# Side-chain changes in a nanobody against a bacterial nucleotidyl transferase domain protein

Target, a bacterial polymerase nucleotidyl transferase domain-containing protein: MDNYNQIYLAKIKEIILSIIDTKEYKVFLFGSRATKKFKRYSDVDIGLLGNKPVGNAYYKIINKIEESDIPYKVDIVDFALVDEQFKKIALEEIEIWNDPKYS

Starting nanobody (VHH): QVQLQESGGGLVQAGGSLRLSCAASGSISIINSMGWYRQAPGKQREFVAISAGSAKFYAGSVKGRFTISRDNAKNTVYLQMNSLEPEDTAVYYCNVYLDGENYWGQGTQVTVSA

The site has a largely hydrophobic stretch, formed by target L81, V82, F86, I89 and A90 and interrupted by the polar D83 and Q85. It also includes the target's aromatic F30, Y58 and Y59 and its charged strand residues D45, K73, D75 and D78.

In the starting nanobody, I31 and S33 of CDR1 and Y97 of CDR3 gather around target L81. CDR2 reaches from target F86 to the strands, while framework Y37 and F47 cover the region from target D83 to I89. Numbering is sequential along each chain and follows no antibody scheme.

None of these nanobodies has been made or assayed; all structures and outcomes are computed. Each trial makes a change to the incumbent, the best design so far, and is judged against it.

## Trial 1: Y97D

Y97D is predicted to weaken binding. The CDR3 tyrosine lies against target A80, L81, V82 and D83, whereas the aspartate variant cannot be placed reliably. Losing the ring probably removes useful packing, and a negative charge near target D83 may add repulsion.

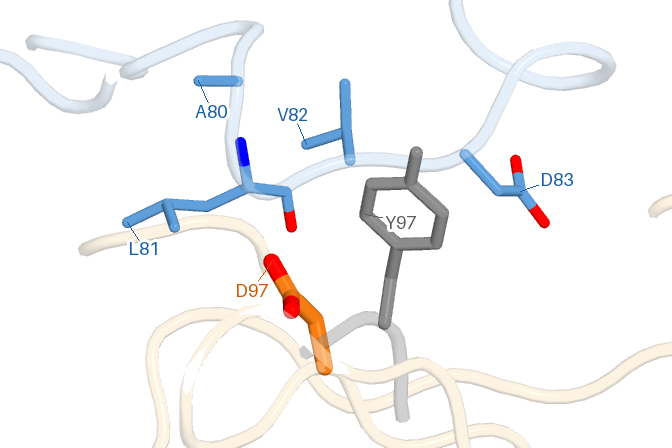
Y97D laid onto the incumbent's pose by target A80, L81, V82 and D83, with the old side chain gray, the new one orange and target residues blue. The close-ups each come from a single predicted structure, whose polar contacts are dashed; the discussion ignores those that don't recur across predictions.

## Trial 2: S33H

The predicted effect of S33H is strongly negative. In CDR1, the serine hydrogen-bonds to the backbone of target L81 and touches target V82. Histidine yields no dependable model of the complex, suggesting that a ring does not fit so close to the target's main chain.

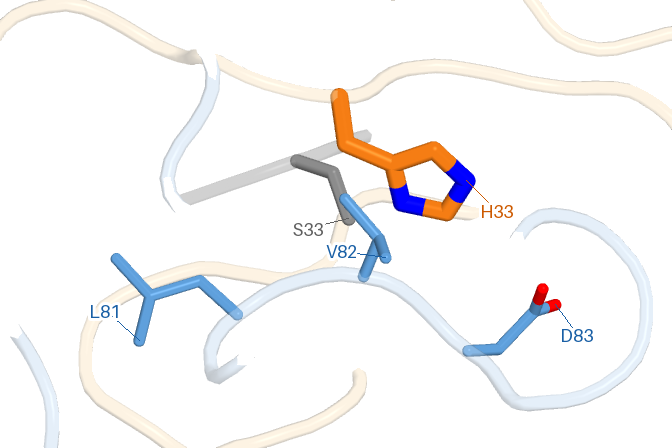
S33H with target L81, V82 and D83.

## Trial 3: I50Y

I50Y is predicted to weaken binding greatly. The CDR2 isoleucine makes hydrophobic contact with target V82 and F86, and with tyrosine the binding mode becomes uncertain. A longer, rigid side chain with a polar tip may be hard to bury there.

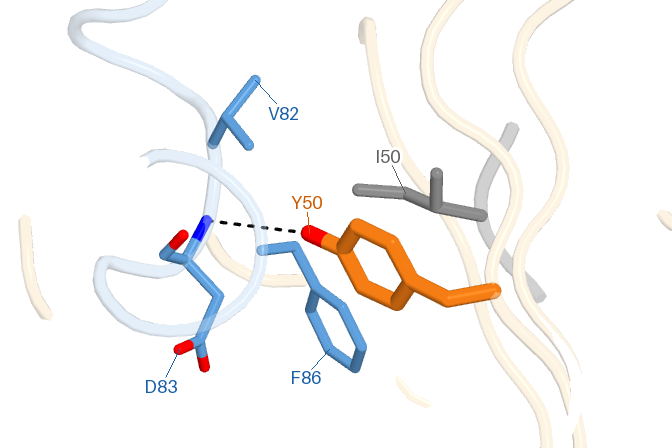
I50Y with target V82, D83 and F86.

## Trial 4: S33R

S33R has a large negative predicted effect. No reliable arrangement replaces the one in which serine bonds to the backbone of target L81. Arginine could in principle pair with target D83, but its bulk, like that of histidine, seems to rule out a close approach.

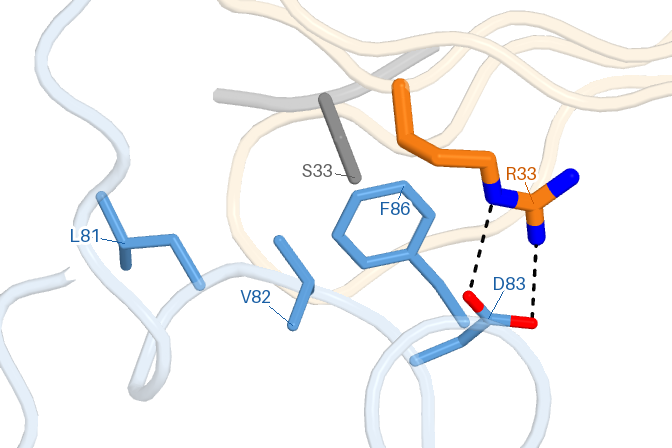
S33R with target L81, V82, D83 and F86.

## Trial 5: F57Y

F57Y leaves predicted binding about the same and is not kept. The CDR2 ring stays against target F86 but exchanges target F30 and D45 for I89 and A90. Elsewhere, binder N32 gains contact with target L81, while binder I31, S54 and A55 each lose an interaction. These gains and losses may roughly cancel.

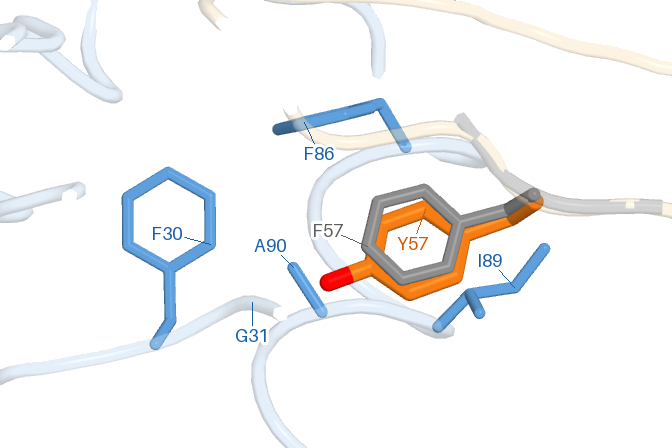
F57Y, with the incumbent laid onto the new pose, by target F30, G31, F86, I89 and A90.

## Trial 6: Y97F

Y97F is predicted to strengthen binding, and the variant becomes the incumbent. Without its hydroxyl, the ring leaves target A80 but still covers L81, V82 and D83, and the nanobody shifts. Binder S33 trades a hydrogen bond to the backbone of target L81 for one to that of D83, binder A52 meets target F86, and binder S54 bonds to target D43. Binder I31 loses contact with target Y59, and binder Y37 its bond to target D83.

A purely hydrophobic ring may seat better here, although its local effect cannot be separated from the wider rearrangement.

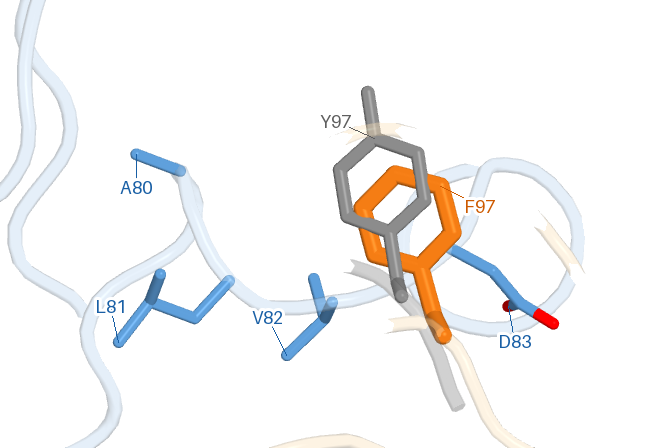
Y97F with target A80, L81, V82 and D83.

## Trial 7: F57W

For F57W, the predicted effect is strongly negative. In the new incumbent, binder F57 rests against target F86, I89 and A90; the tryptophan variant has no well-defined placement. Since tyrosine is tolerated in the starting design, the wider double ring is a plausible cause.

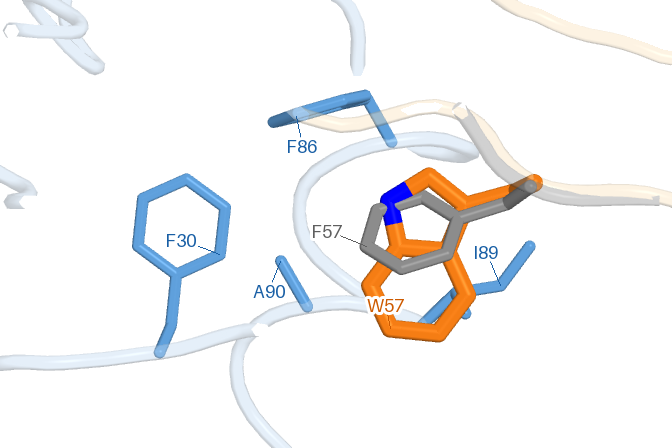
F57W laid onto the incumbent's pose by target F30, F86, I89 and A90.

## Trial 8: G53D

G53D is predicted to weaken binding sharply. This CDR2 glycine only grazes target D75, yet replacing it leaves no trustworthy complex. Aspartate would bring negative charge toward an acidic strand, and the loop may also need glycine's small size or backbone freedom.

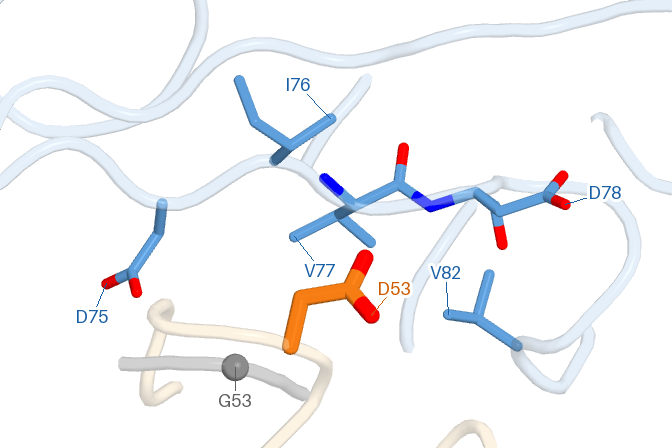
G53D laid onto the incumbent's pose by target D75, I76, V77, D78 and V82.

## Trial 9: I31R

The predicted effect of I31R is strongly positive, and the change is carried forward with Y97F. Isoleucine touches only target Y58. Arginine keeps that contact, lies along target L81, hydrogen-bonds to target Y59 and forms a salt bridge with target D78. Its aliphatic stem and charged tip appear well matched to this mixed hydrophobic and acidic patch. In CDR2, binder A55 gains a backbone hydrogen bond to target D75, while binder S54 loses a bond to target D45.

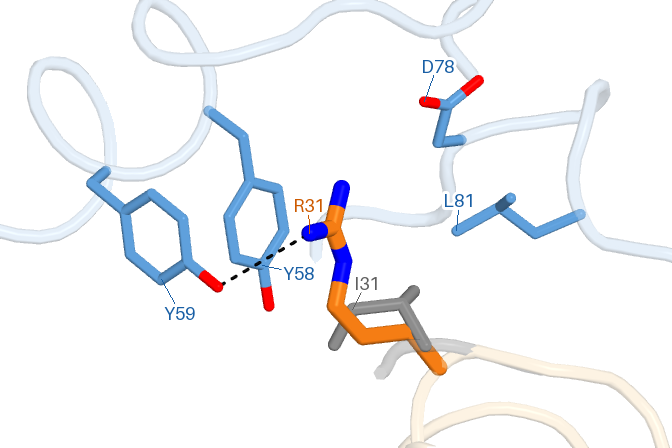
I31R with target Y58, Y59, D78 and L81.

## Trial 10: R31F

R31F is predicted to weaken binding. Phenylalanine retains contact with target Y58 but gives up target L81, the hydrogen bond to Y59 and the salt bridge with D78. Aromatic contact alone does not seem to replace what arginine supplies.

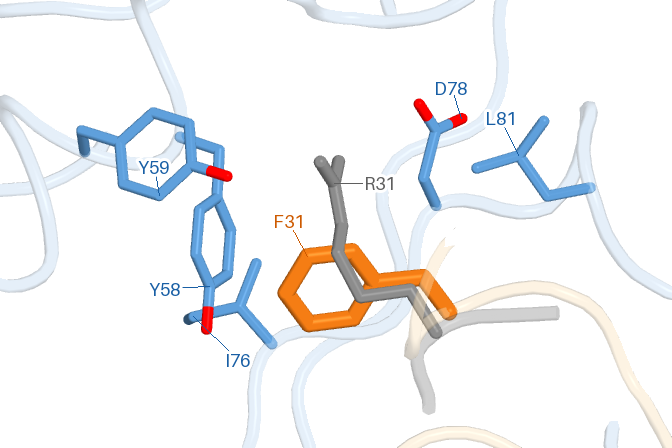
R31F with target Y58, Y59, I76, D78 and L81.

## Trial 11: R31M

R31M has a negative predicted effect, so arginine stays. Methionine preserves the packing against target Y58 and L81 but makes no polar link to target Y59 or D78, and a new contact between binder S54 and target D75 does not compensate. Because methionine mimics arginine's stem, the comparison points to the charged tip as the source of arginine's advantage.

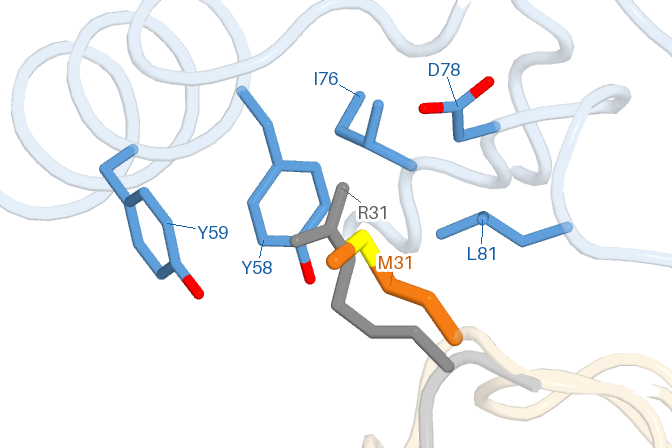
R31M with target Y58, Y59, I76, D78 and L81.

## Trial 12: N32Y

With N32Y, predicted binding is essentially unchanged, and the incumbent stands. The CDR1 asparagine only brushes target L81, whereas tyrosine makes fuller contact with it. Meanwhile, binder Y37 loses contact with target Q85, which may offset the gain.

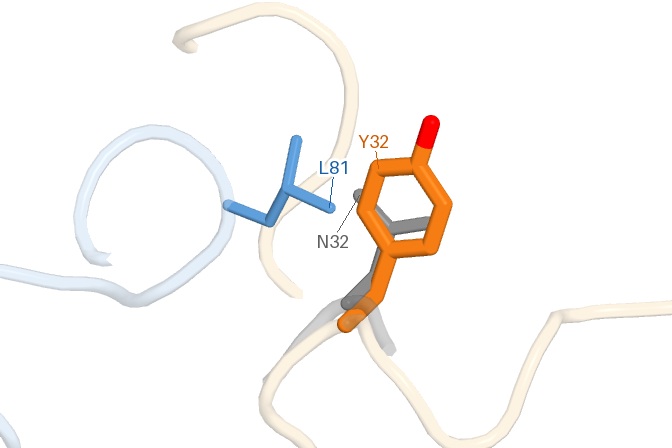
N32Y with target L81.

## Trial 13: N102D

N102D is predicted to weaken binding greatly. The CDR3 asparagine has only marginal contact with target D83; aspartate hydrogen-bonds to target Q85, and the nanobody moves. Binder S33 gains bonds to target D83, and binder I50 reaches target Q85. However, binder R31 loses both its contact with target Y58 and its salt bridge with target D78, and the main-chain bond between binder S33 and target L81 breaks. The new interactions appear to be worth much less than those displaced.

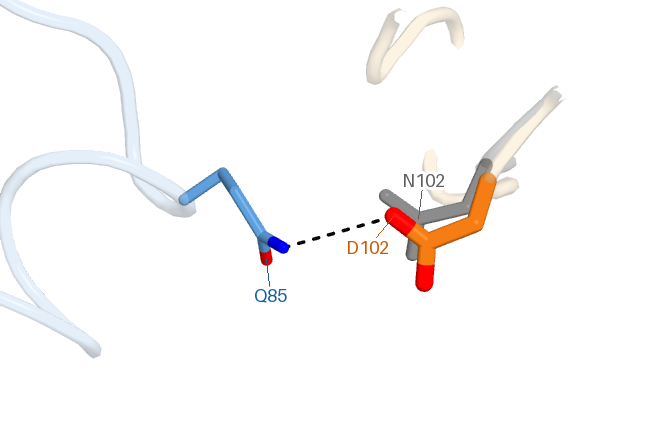
N102D, with the incumbent laid onto the new pose, by target Q85.

## Trial 14: F97R

The predicted effect of F97R is negative. Arginine still touches target V82 and D83 but loses L81 and forms no salt bridge with D83. Binder Y37 also parts from target Q85. Together with Y97D, this suggests that binder position 97 is better served by a ring over target L81 than by either charge.

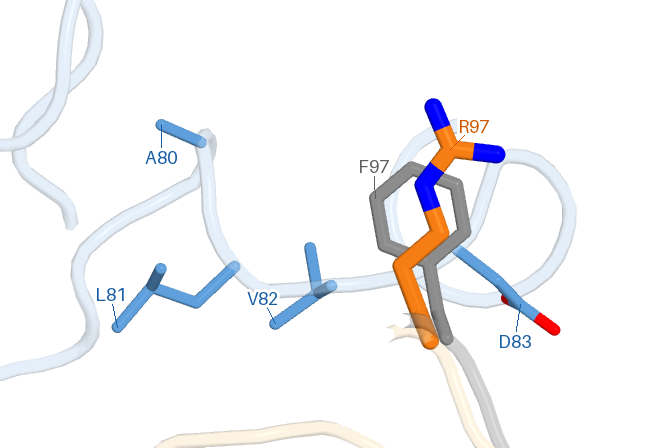
F97R with target A80, L81, V82 and D83.

## Trial 15: S33M

S33M is predicted to weaken binding severely. The incumbent's serine shares a main-chain hydrogen bond with target L81, touches target V82 and bonds to the backbone of target D83. The methionine variant cannot be positioned with confidence, so even a flexible, uncharged side chain appears too large.

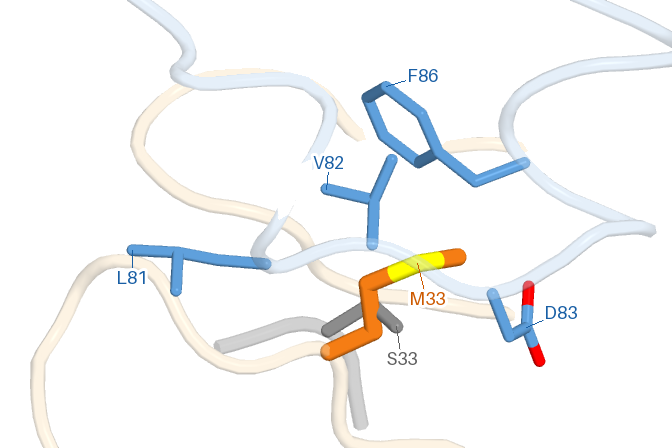
S33M laid onto the incumbent's pose by target L81, V82, D83 and F86.

## Trial 16: S33D

For S33D, the predicted effect is strongly negative. Serine's close fit against target L81, V82 and D83 gives way to an unresolved binding mode. Repulsion from target D83 may contribute, but histidine, arginine, methionine and aspartate all exceed serine in size, making limited space the simplest shared explanation.

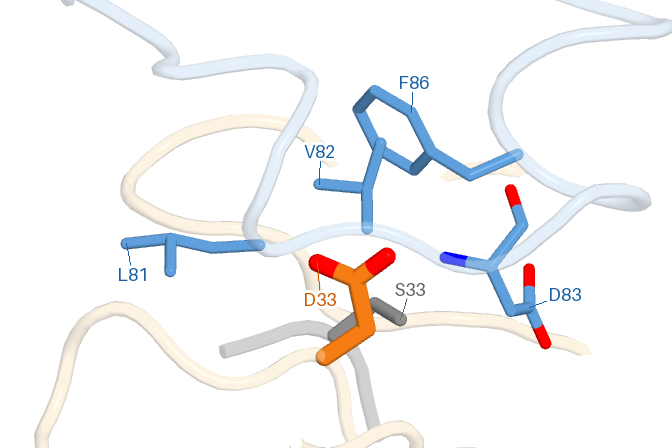
S33D laid onto the incumbent's pose by target L81, V82, D83 and F86.

## Trial 17: A55I

A55I is predicted to strengthen binding and joins Y97F and I31R in the incumbent. The CDR2 alanine touches target F30 and F86 and makes a backbone hydrogen bond to target D75. Isoleucine keeps both aromatic neighbors and lies against target D45 and D75, though without that bond. Binder S54 gains a hydrogen bond to target K73 and loses its backbone bond to target D75, while binder F57 leaves target F30. Fuller filling of the space beside the target's rings probably outweighs these losses.

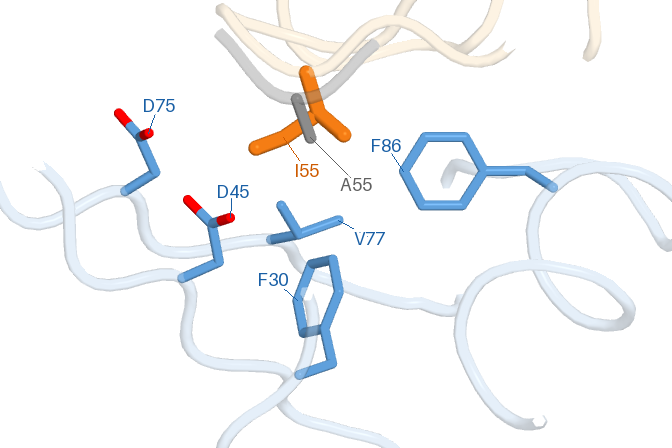
A55I with target F30, D45, D75, V77 and F86.

## Trial 18: I55W

I55W has a large negative predicted effect and is not kept. Tryptophan retains target F30, D45 and F86, adds target G31 and hydrogen-bonds to target D45. It loses target D75, and binder S54 no longer bonds to target K73. These contacts do not readily explain so large a drop, although crowding is possible.

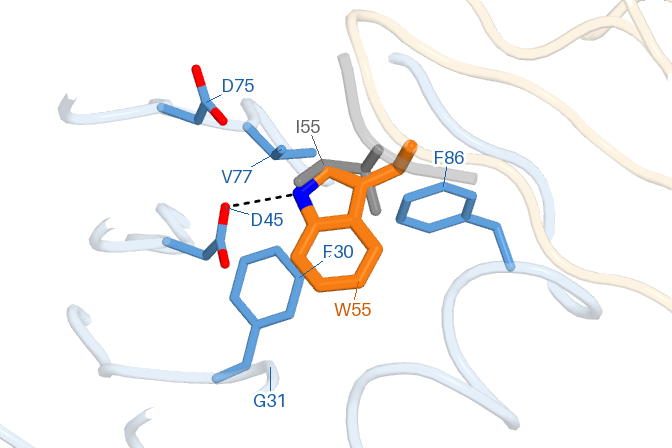
I55W with target F30, G31, D45, D75, V77 and F86.

## The design with I31R, A55I and Y97F

The best design overall combines I31R, A55I and Y97F. It is predicted to bind far better than the starting nanobody, and its interface is modelled with confidence.

Final sequence: QVQLQESGGGLVQAGGSLRLSCAASGSISIRNSMGWYRQAPGKQREFVAISAGSIKFYAGSVKGRFTISRDNAKNTVYLQMNSLEPEDTAVYYCNVFLDGENYWGQGTQVTVSA

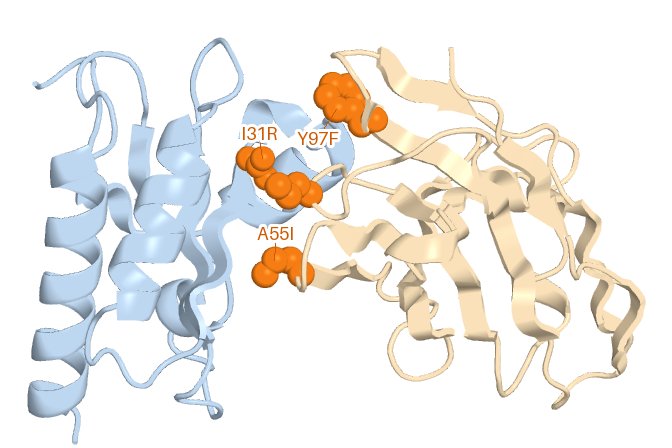
The final complex, with the target pale blue, the binder pale orange and the side chains from I31R, A55I and Y97F as orange spheres.

## What this target wants from a binder

The predictions favor a close grip on target L81, V82 and D83. Serine at binder position 33 fits against this segment and bonds to its backbone, while phenylalanine at binder position 97 covers it. Binder position 31 does best with arginine, which combines packing against target Y58 and L81 with polar links to target Y59 and D78.

Around target F86, the predictions favor hydrophobic side chains of controlled size: binder I50, A52, I55 and F57. Binder S54 adds hydrogen bonds to target K73 and D75. The framework also takes part in the final model, with binder Y37 bonded to target D83 and binder F47 against target Q85 and I89, although neither position is varied.

The changes to avoid, by these predictions, are a larger side chain at binder position 33, tyrosine at 50, tryptophan at 55 or 57, a charge at 97, and aspartate at 53 or 102. Even a lightly engaged position needs care, because a new hydrogen bond there can come with a shift that breaks the central contacts.